# Reshaping a nanobody against a cellobiose-specific PTS IIA protein

The starting design is a 121-residue nanobody, modelled against a mostly helical surface of the cellobiose-specific IIA component of a Bacillota phosphotransferase system (PTS).

Target: MEDNNQFSEENVKNTMNIILNAGDARDFISKALDDVANSNYDNAKENMKKANEKLVKAHRLQTKKIQEEAEGKPIQYSVLFTHAQDTLMTINTEYNLANHLIKIFEKRDCQCKGDLNEKK

Starting nanobody: QVQLVESGGGSVQAGGSLRLSCAASGVIDYIDLSGWFRQAPGKQREFVAAILVALGSTYYADSVKGRFTITRDNAKNTMYLQMDSLKPEDTAVYYCNAIIRTRRGKYELYWGQGTQVTVSS

A model of the two together, with the target as the first chain:
């Protein structure tokens, strides 16, 4: 049965692709936070956009697998998919936190300038 | 810089055994999913075996299940493929790969250079 061999290989490859795309997003998140440290907020936002593109791709691969399960296809290597999902969700949380950090530090930089103008 | 280096390939008669090694070196936080792929002349590369390192769960192509065993020595960062009951159709270049998280937190896919396995009738 060729489907069983291809299904097993497809599951391993799918897991690899989810992890790699999520990992690419993590690299862009790290670069964005380096940009924040240097007050380069436009670059930080650009890197966060690139991170989001990678997360969307990883989520599409996850959604494809969830849809196959809902259609009643046998789940092979469910431990493998769970691992990929955990990795993706952890990095997605880092993305959301990084967005908040960018907003916080950009706002504080603007308030520092505005405070000097208002008080004086 | 991370490197994967295969060894243990060679020639053997049908029914024989070989053990492949894949040693990982460099700055590694941990090795995530790793495995073996093979490519015979004129054919596409195909999956052979994989191990999810943290959980120890293993996965095999149907064509090798029961004959091949993937194992790992975490102390040496080395993965093994024990190949028993070898058949001429197992003749291929065998590549190891691994998804590795570096200490900077990036996940990267690394491939070895390949090692030739030849099984004669």
């Amino acid at each position: 049965m060729e489907d069983n061999n291809q299904f097993s290989e497809e599951n391993v490859k799918n897991t690899m692709n989810i992890i790699l795309n999520a990992g690419d997003a993590r690299d862009f998140i790290s670069k964005a936070l380096d940009d924040v440290a240097n007050s380069n907020y436009d670059n930080a936002k650009e890197n966060m956009k690139k991170a989001n593109e990678k997360l969307v791709k990883a989520h599409r691969l996850q959604t494809k697998k969830i849809q196959e399960e809902a259609e009643g296809k046998p789940i092979q290597y469910s431990v493998l998919f769970t691992h990929a999902q955990d990795t993706l969700m952890t990095i997605n949380t880092e993305y959301n936190l990084a967005n908040h950090l960018i907003k916080i530090f950009e706002k504080r930089d603007c308030q520092c300038k505005g405070d000097l103008n208002e008080k004086k | 810089q991370v490197q994967l280096v295969e060894s243990g390939g060679g020639s053997v008669q049908a029914g024989g055994s070989l053990r492949l090694s894949c040693a990982a070196s460099g700055v590694i936080d941990y090795i995530d999913l790793s495995g073996w792929f093979r490519q015979a002349p004129g054919k596409q590369r195909e999956f052979v075996a994989a191990i999810l390192v943290a959980l120890g769960s293993t996965y095999y192509a149907d064509s090798v299940k029961g004959r091949f065993t993937i194992t790992r020595d975490n102390a040496k960062n080395t993965m093994y493929l024990q190949m028993d009951s070898l058949k001429p159709e197992d003749t291929a270049v065998y590549y190891c790969n691994a998804i590795i998280r570096t200490r900077r937190g990036k996940y990267e896919l690394y491939w070895g250079q390949g090692t030739q396995v030849t099984v004669s009738s």

Numbering runs sequentially along each chain, with no antibody scheme. In CDR1, D32 hydrogen-bonds to target H83, and L33 rests against target T15, M16 and L80. In CDR2, L52 meets target H83 and Y59 meets L80, while framework F47 lies against target E9 and V12. CDR3 residues I99, Y107 and L109 cover the target's M16, I19, L20, G23 and T87, and K106 forms a salt bridge with target D27.

All structures and outcomes here are computed, and none has been confirmed by experiment. Each variant is made from the reference, the best design so far, and compared with it. Mutations always name nanobody residues.

## 1. G105A

After G105A, how well is the nanobody predicted to bind? Probably about as well as before.

In CDR3, the G105 backbone hydrogen-bonds to target R26. Alanine replaces that bond with a nonpolar contact to the same residue, while K106 loses its salt bridge to target D27 and nanobody D62 reaches target N4. These changes may roughly cancel, and the reference stays.

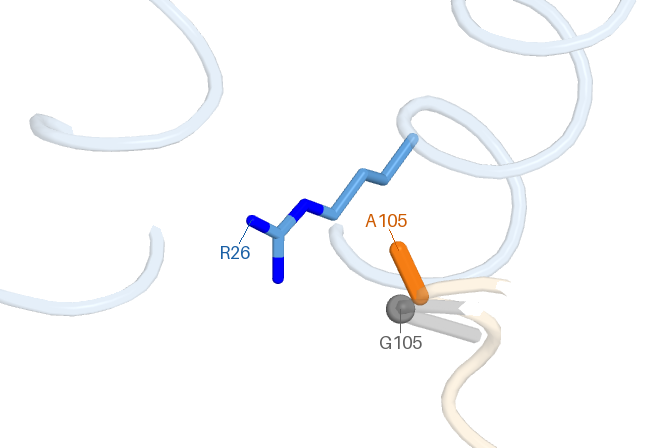
G105A is shown beside target R26, with the old side chain gray, the new one orange and target residues blue. Throughout, dashed lines are the polar contacts of just the one model drawn; the discussion ignores those that don't recur across predictions.

## 2. D32Y, G105Q, E108L

Are D32Y, G105Q and E108L a predicted gain, loss or wash? A large loss.

D32 gives up the carboxylate that bonds to target H83, position 105 gains bulk near target R26, and E108, which only grazes target L20, becomes nonpolar. The variant has no reliable placement on the target. Losing the H83 bond is a plausible cause, but the mutations cannot be separated.

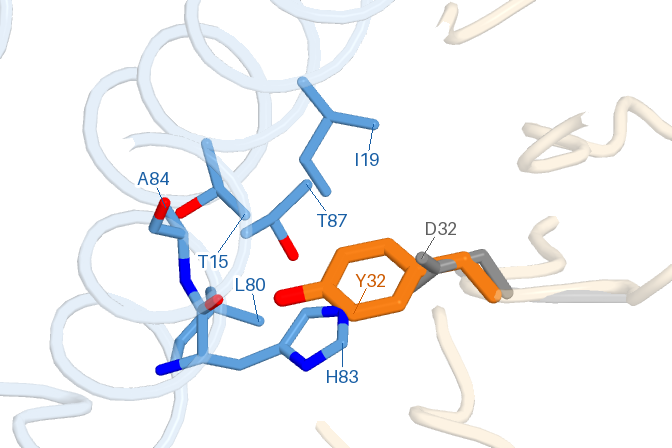
D32Y is overlaid on the earlier design's pose, near target I19, L80 and H83.

## 3. L52V, N97H

What is the expected effect of L52V and N97H on binding? Strongly negative.

L52 leans on target H83, and CDR3's N97 is only just in reach of target M16. Valine may be too short for the first contact, or a histidine ring may fit poorly at the second. The complex is too uncertain to tell.

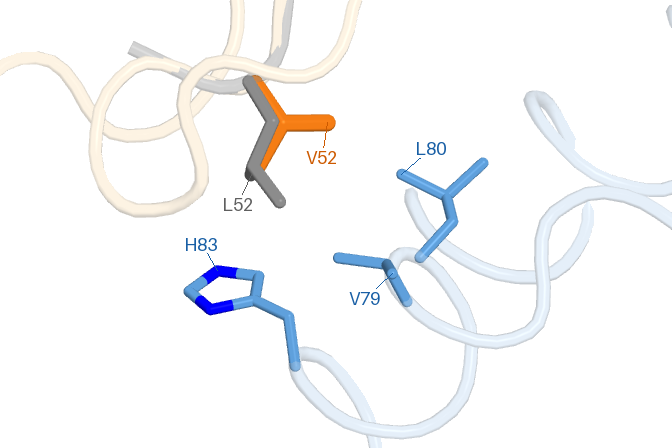
L52V is overlaid on the earlier design's pose, beside target V79, L80 and H83.

## 4. K106H, Y107M, E108W

Would K106H, Y107M and E108W give a better binder? No, a far worse one is predicted.

Histidine is shorter than lysine and mostly uncharged, a poorer partner for target D27. Methionine removes the ring covering target I19, G23 and T87, and tryptophan adds bulk near L20. Any of these could explain why no convincing complex forms.

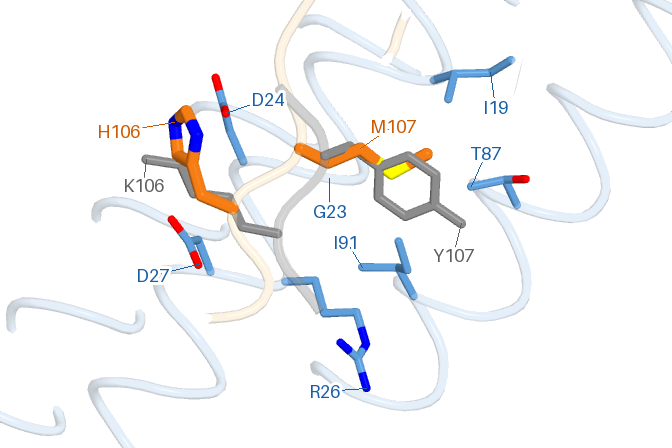
Y107M and K106H are shown with target I19, G23, D27 and T87.

## 5. Y59D, Y107F, L109K

After Y59D, Y107F and L109K, how well is the nanobody expected to bind? Probably better than before.

Y59 simply lies against target L80. D59 nestles against target F7, S78 and V79, hydrogen-bonding to S78 and the backbone of V79 and L80. A small carboxylate is well suited to exposed backbone NH groups where a helix begins. F107 keeps the tyrosine's contacts and adds target L20, while K109 keeps L20 but leaves M16.

The pose shifts too: nanobody R45 pairs with target E9, while the G105 bond to R26 and the K106 salt bridge disappear. This comparison cannot divide the credit. All three mutations enter the new reference.

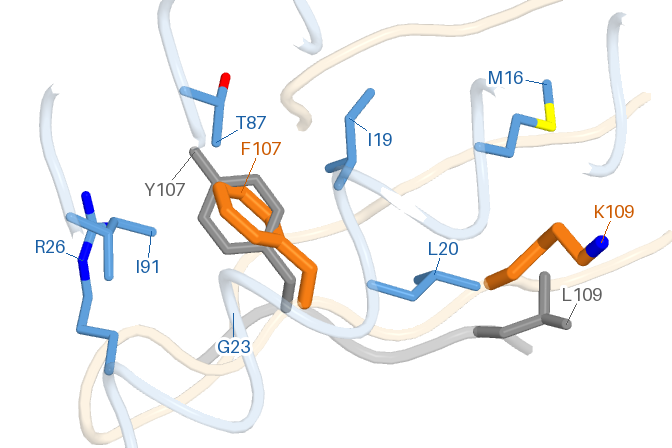
Y107F and L109K are shown with target M16, I19, L20, G23 and T87.

## 6. L52F, S57H, F107Y

Are L52F, S57H and F107Y a predicted gain, loss or wash? A large loss.

In the reference, L52 touches target V79 and H83, and S57 touches V79. Rings at both positions may crowd this patch, since no dependable pose emerges. F107Y restores a hydroxyl near target I19 and L20, but the starting design docks with that tyrosine, making the CDR2 changes likelier suspects.

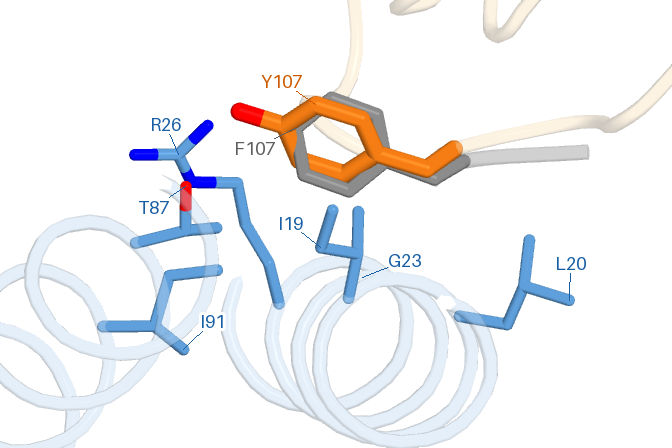
F107Y is shown with target I19, L20, G23 and T87.

## 7. R101F, R104W, G105L

What is the modelled effect of R101F, R104W and G105L on binding? Strongly negative.

R101F removes a positive charge near target R26, which could ease repulsion. However, R104W removes the arginine that forms salt bridges with target D27 and D34, and G105L stiffens the loop near G23 and R26. The variant has no trustworthy pose, perhaps because greasy side chains suit this charged patch poorly.

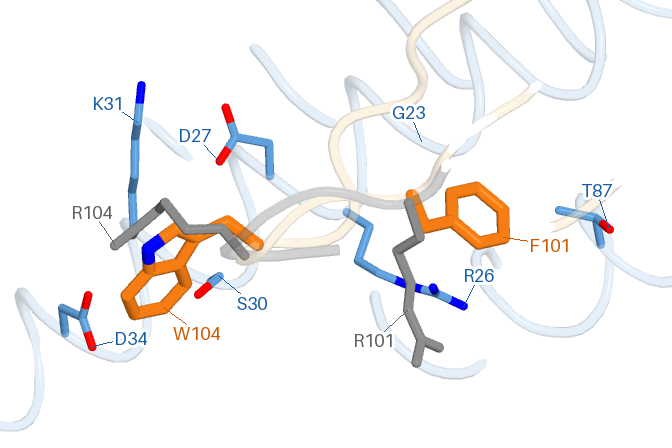
R104W and R101F are overlaid on the earlier design's pose, near target R26, D27 and D34.

## 8. R104G

Would R104G give a better binder? No, it is expected to be far worse.

R104 lies along target S30 and K31, pairing its charge with D27 and D34. Glycine offers none of this and makes the loop more flexible. This mutation alone leaves the docking unresolved, suggesting that the arginine anchors CDR3.

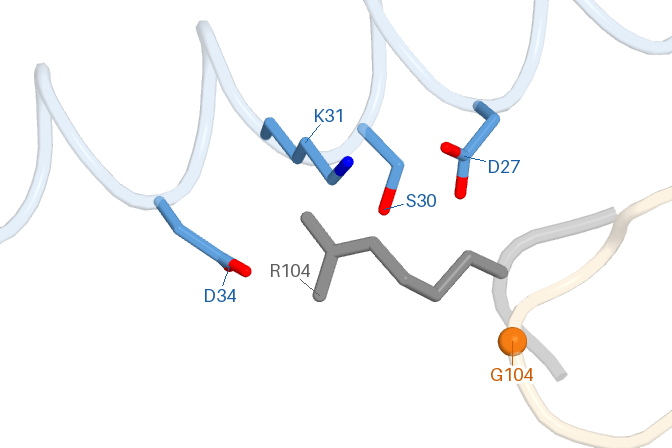
R104G is shown with target D27, S30, K31 and D34.

## 9. Y30S, L33I

After Y30S and L33I, how well is the nanobody predicted to bind? Probably better than before.

Nanobody position 30 makes no consistent target contact as tyrosine or serine. At 33, leucine touches only target L80 in the reference, whereas isoleucine reaches M16, L80 and H83. Its earlier branch point may fill this largely nonpolar site better, even though nanobody I99 loses target I19 and L20. Both mutations are carried forward.

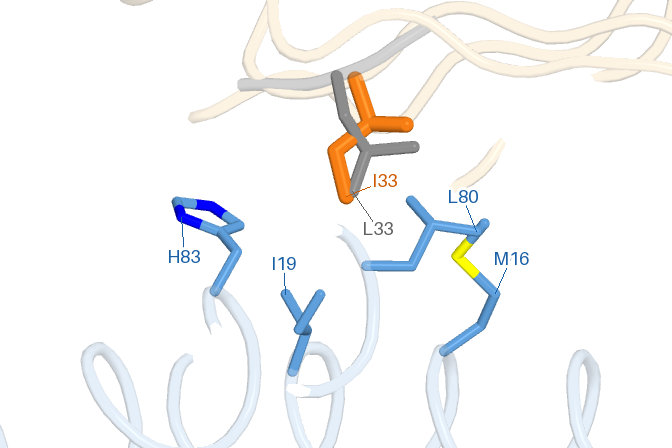
L33I is shown with target M16, I19, L80 and H83.

## 10. I33L

Is I33L a predicted gain, loss or wash? A loss.

Leucine keeps target L80 but gives up M16 and H83. Nanobody F37 and I99 regain contacts with target M16 and I19, apparently without making up the difference. Because nanobody S30 remains, this reversal isolates a benefit of isoleucine: shape matters even between isomers.

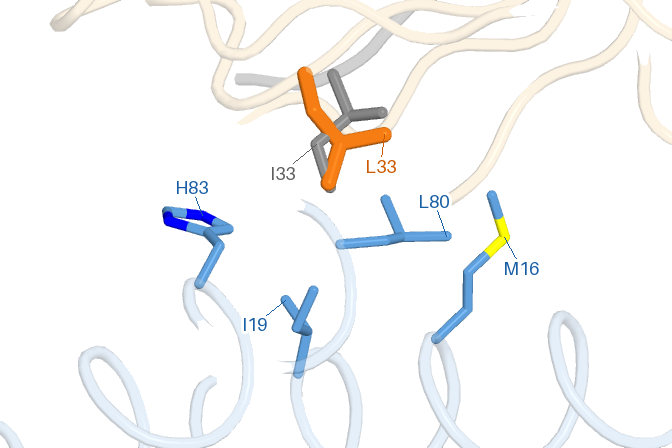
I33L is shown with target M16, I19, L80 and H83.

## 11. D59Y

What is the expected effect of D59Y on binding? Strongly negative.

Tyrosine touches target F7 and L80 and still bonds to the L80 backbone, but the hydrogen bonds to S78 and V79 vanish. Nanobody I33 also loses target M16 and H83. This single reversal shows that aspartate matters, probably because its compact bonding network also seats the neighboring loop.

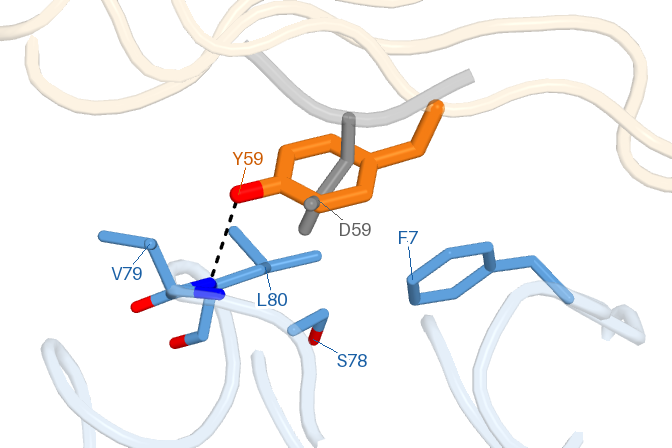
D59Y is shown with target F7, S78, V79 and L80.

## 12. D59M, G105N

Would D59M and G105N give a better binder? No, a far worse one is predicted.

Methionine cannot reproduce aspartate's hydrogen bonds to the target's S78–L80 segment. Asparagine adds a side chain where glycine only skims target G23 and R26. No credible pose results, which fits a need for D59, although G105N may contribute.

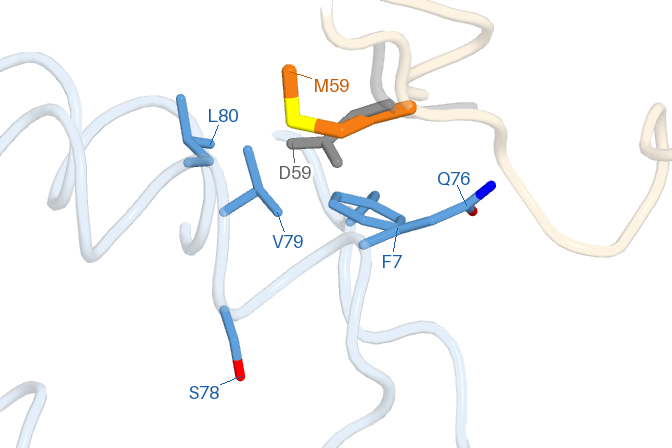
D59M is shown with target F7, S78, V79 and L80.

## 13. S57N, D59L, R104Y

After S57N, D59L and R104Y, how well is the nanobody expected to bind? Probably far less well than before.

N57 retains serine's contact with target V79. L59 touches target Q76 and L80 but makes none of aspartate's hydrogen bonds. Y104 merely brushes target R26, D27 and S30, losing the salt bridges and the hydrogen bond to S30. Both polar anchors are gone, a likely explanation for the drop.

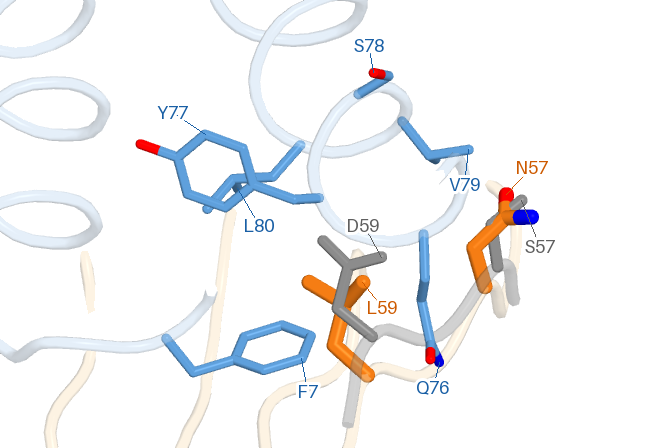
D59L and S57N are shown with target Q76, S78, V79 and L80.

## 14. I33H

Is I33H a predicted gain, loss or wash? A large loss.

Histidine retains only target L80, losing M16 and H83, and nanobody F47 and A50 both come away from L80. A flat, polar ring seems to fit this site poorly and to loosen the packing around it.

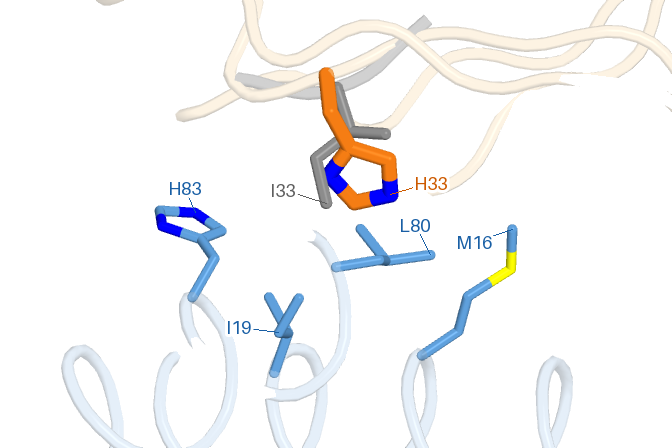
I33H is shown with target M16, I19, L80 and H83.

## 15. L52S

What is the modelled effect of L52S on binding? Strongly negative.

Serine is probably too small and polar to cover target V79 and H83 as leucine does, and the nanobody no longer docks convincingly. Variants carrying valine or phenylalanine here also fare badly, though alongside other mutations, so the site may need leucine's particular size and shape.

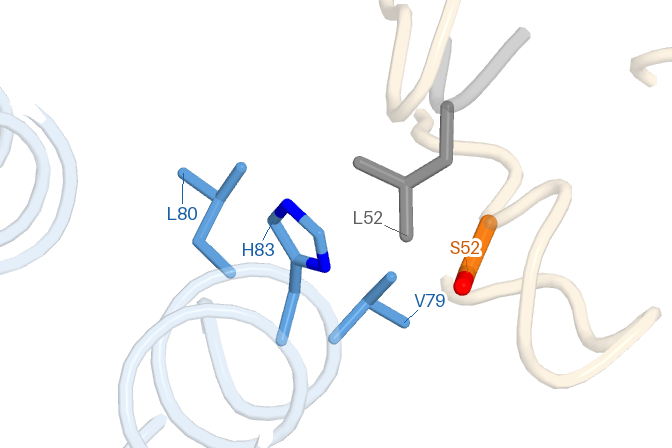
L52S is shown with target V79, L80 and H83.

## 16. K106P, F107L

Would K106P and F107L give a better binder? No, it is expected to be far worse.

K106 lies along target G23, D24 and D27, and proline removes its charge while constraining the backbone. Leucine lacks the broad ring that F107 spreads over target I19, L20, G23 and T87. The pose is indeterminate, and either mutation could be responsible.

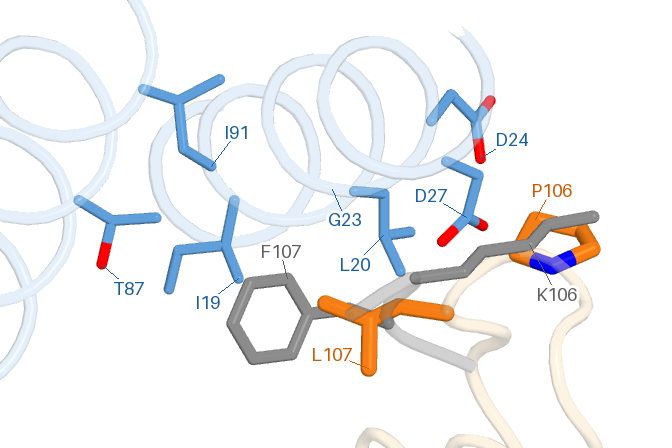
F107L and K106P are shown with target I19, L20, G23, D27 and T87.

## 17. N97Q

After N97Q, how well is the nanobody predicted to bind? Probably better than before.

Glutamine extends the amide side chain by one methylene at the base of CDR3. Both residues make only marginal contact with target M16, so the contacts do not explain the gain. N97Q is carried forward.

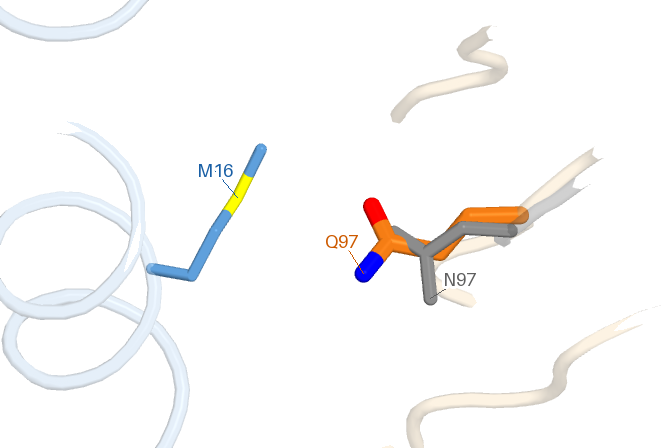
N97Q is shown beside target M16.

## What this target wants

The best design is variant 17, carrying Y30S, L33I, Y59D, N97Q, Y107F and L109K. Its modelled interface is confident, and it is predicted to bind far better than the starting design.

Final nanobody: QVQLVESGGGSVQAGGSLRLSCAASGVIDSIDISGWFRQAPGKQREFVAAILVALGSTDYADSVKGRFTITRDNAKNTMYLQMDSLKPEDTAVYYCQAIIRTRRGKFEKYWGQGTQVTVSS

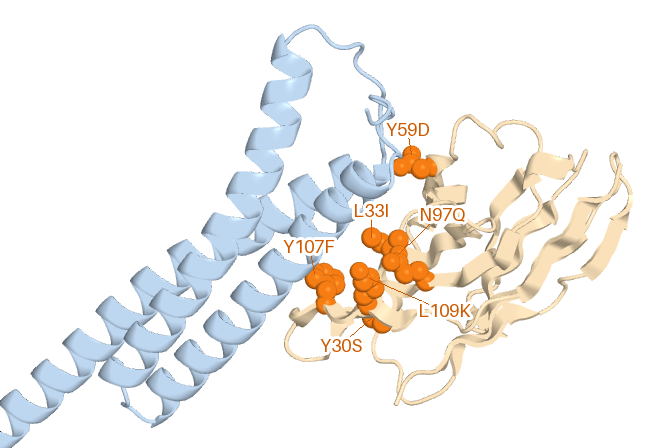
The final complex shows the target in pale blue and the nanobody in pale orange, with side chains that differ from the start as orange spheres.

The predictions favor two polar anchors: a compact carboxylate at nanobody position 59 for the target's S78–L80 segment, and arginine at 104 for target D27 and D34. Between them, they favor closely fitted nonpolar side chains, with isoleucine at 33 against target M16, L80 and H83, and leucine at 52 against V79 and H83. Single mutations support each of these choices, as well as glutamine over asparagine at 97.

The evidence is less direct for D32, which bonds to target H83, for K106 beside target D27, and for an aromatic ring at 107 over target I19, L20, G23 and T87, since these are only changed in combination.

The predictions weigh against trading either anchor for an uncharged residue, putting a polar side chain at 33 or 52, or assuming that leucine can stand in for isoleucine. At 105, alanine is tolerated in the starting design, but larger residues appear only in variants that fare much worse.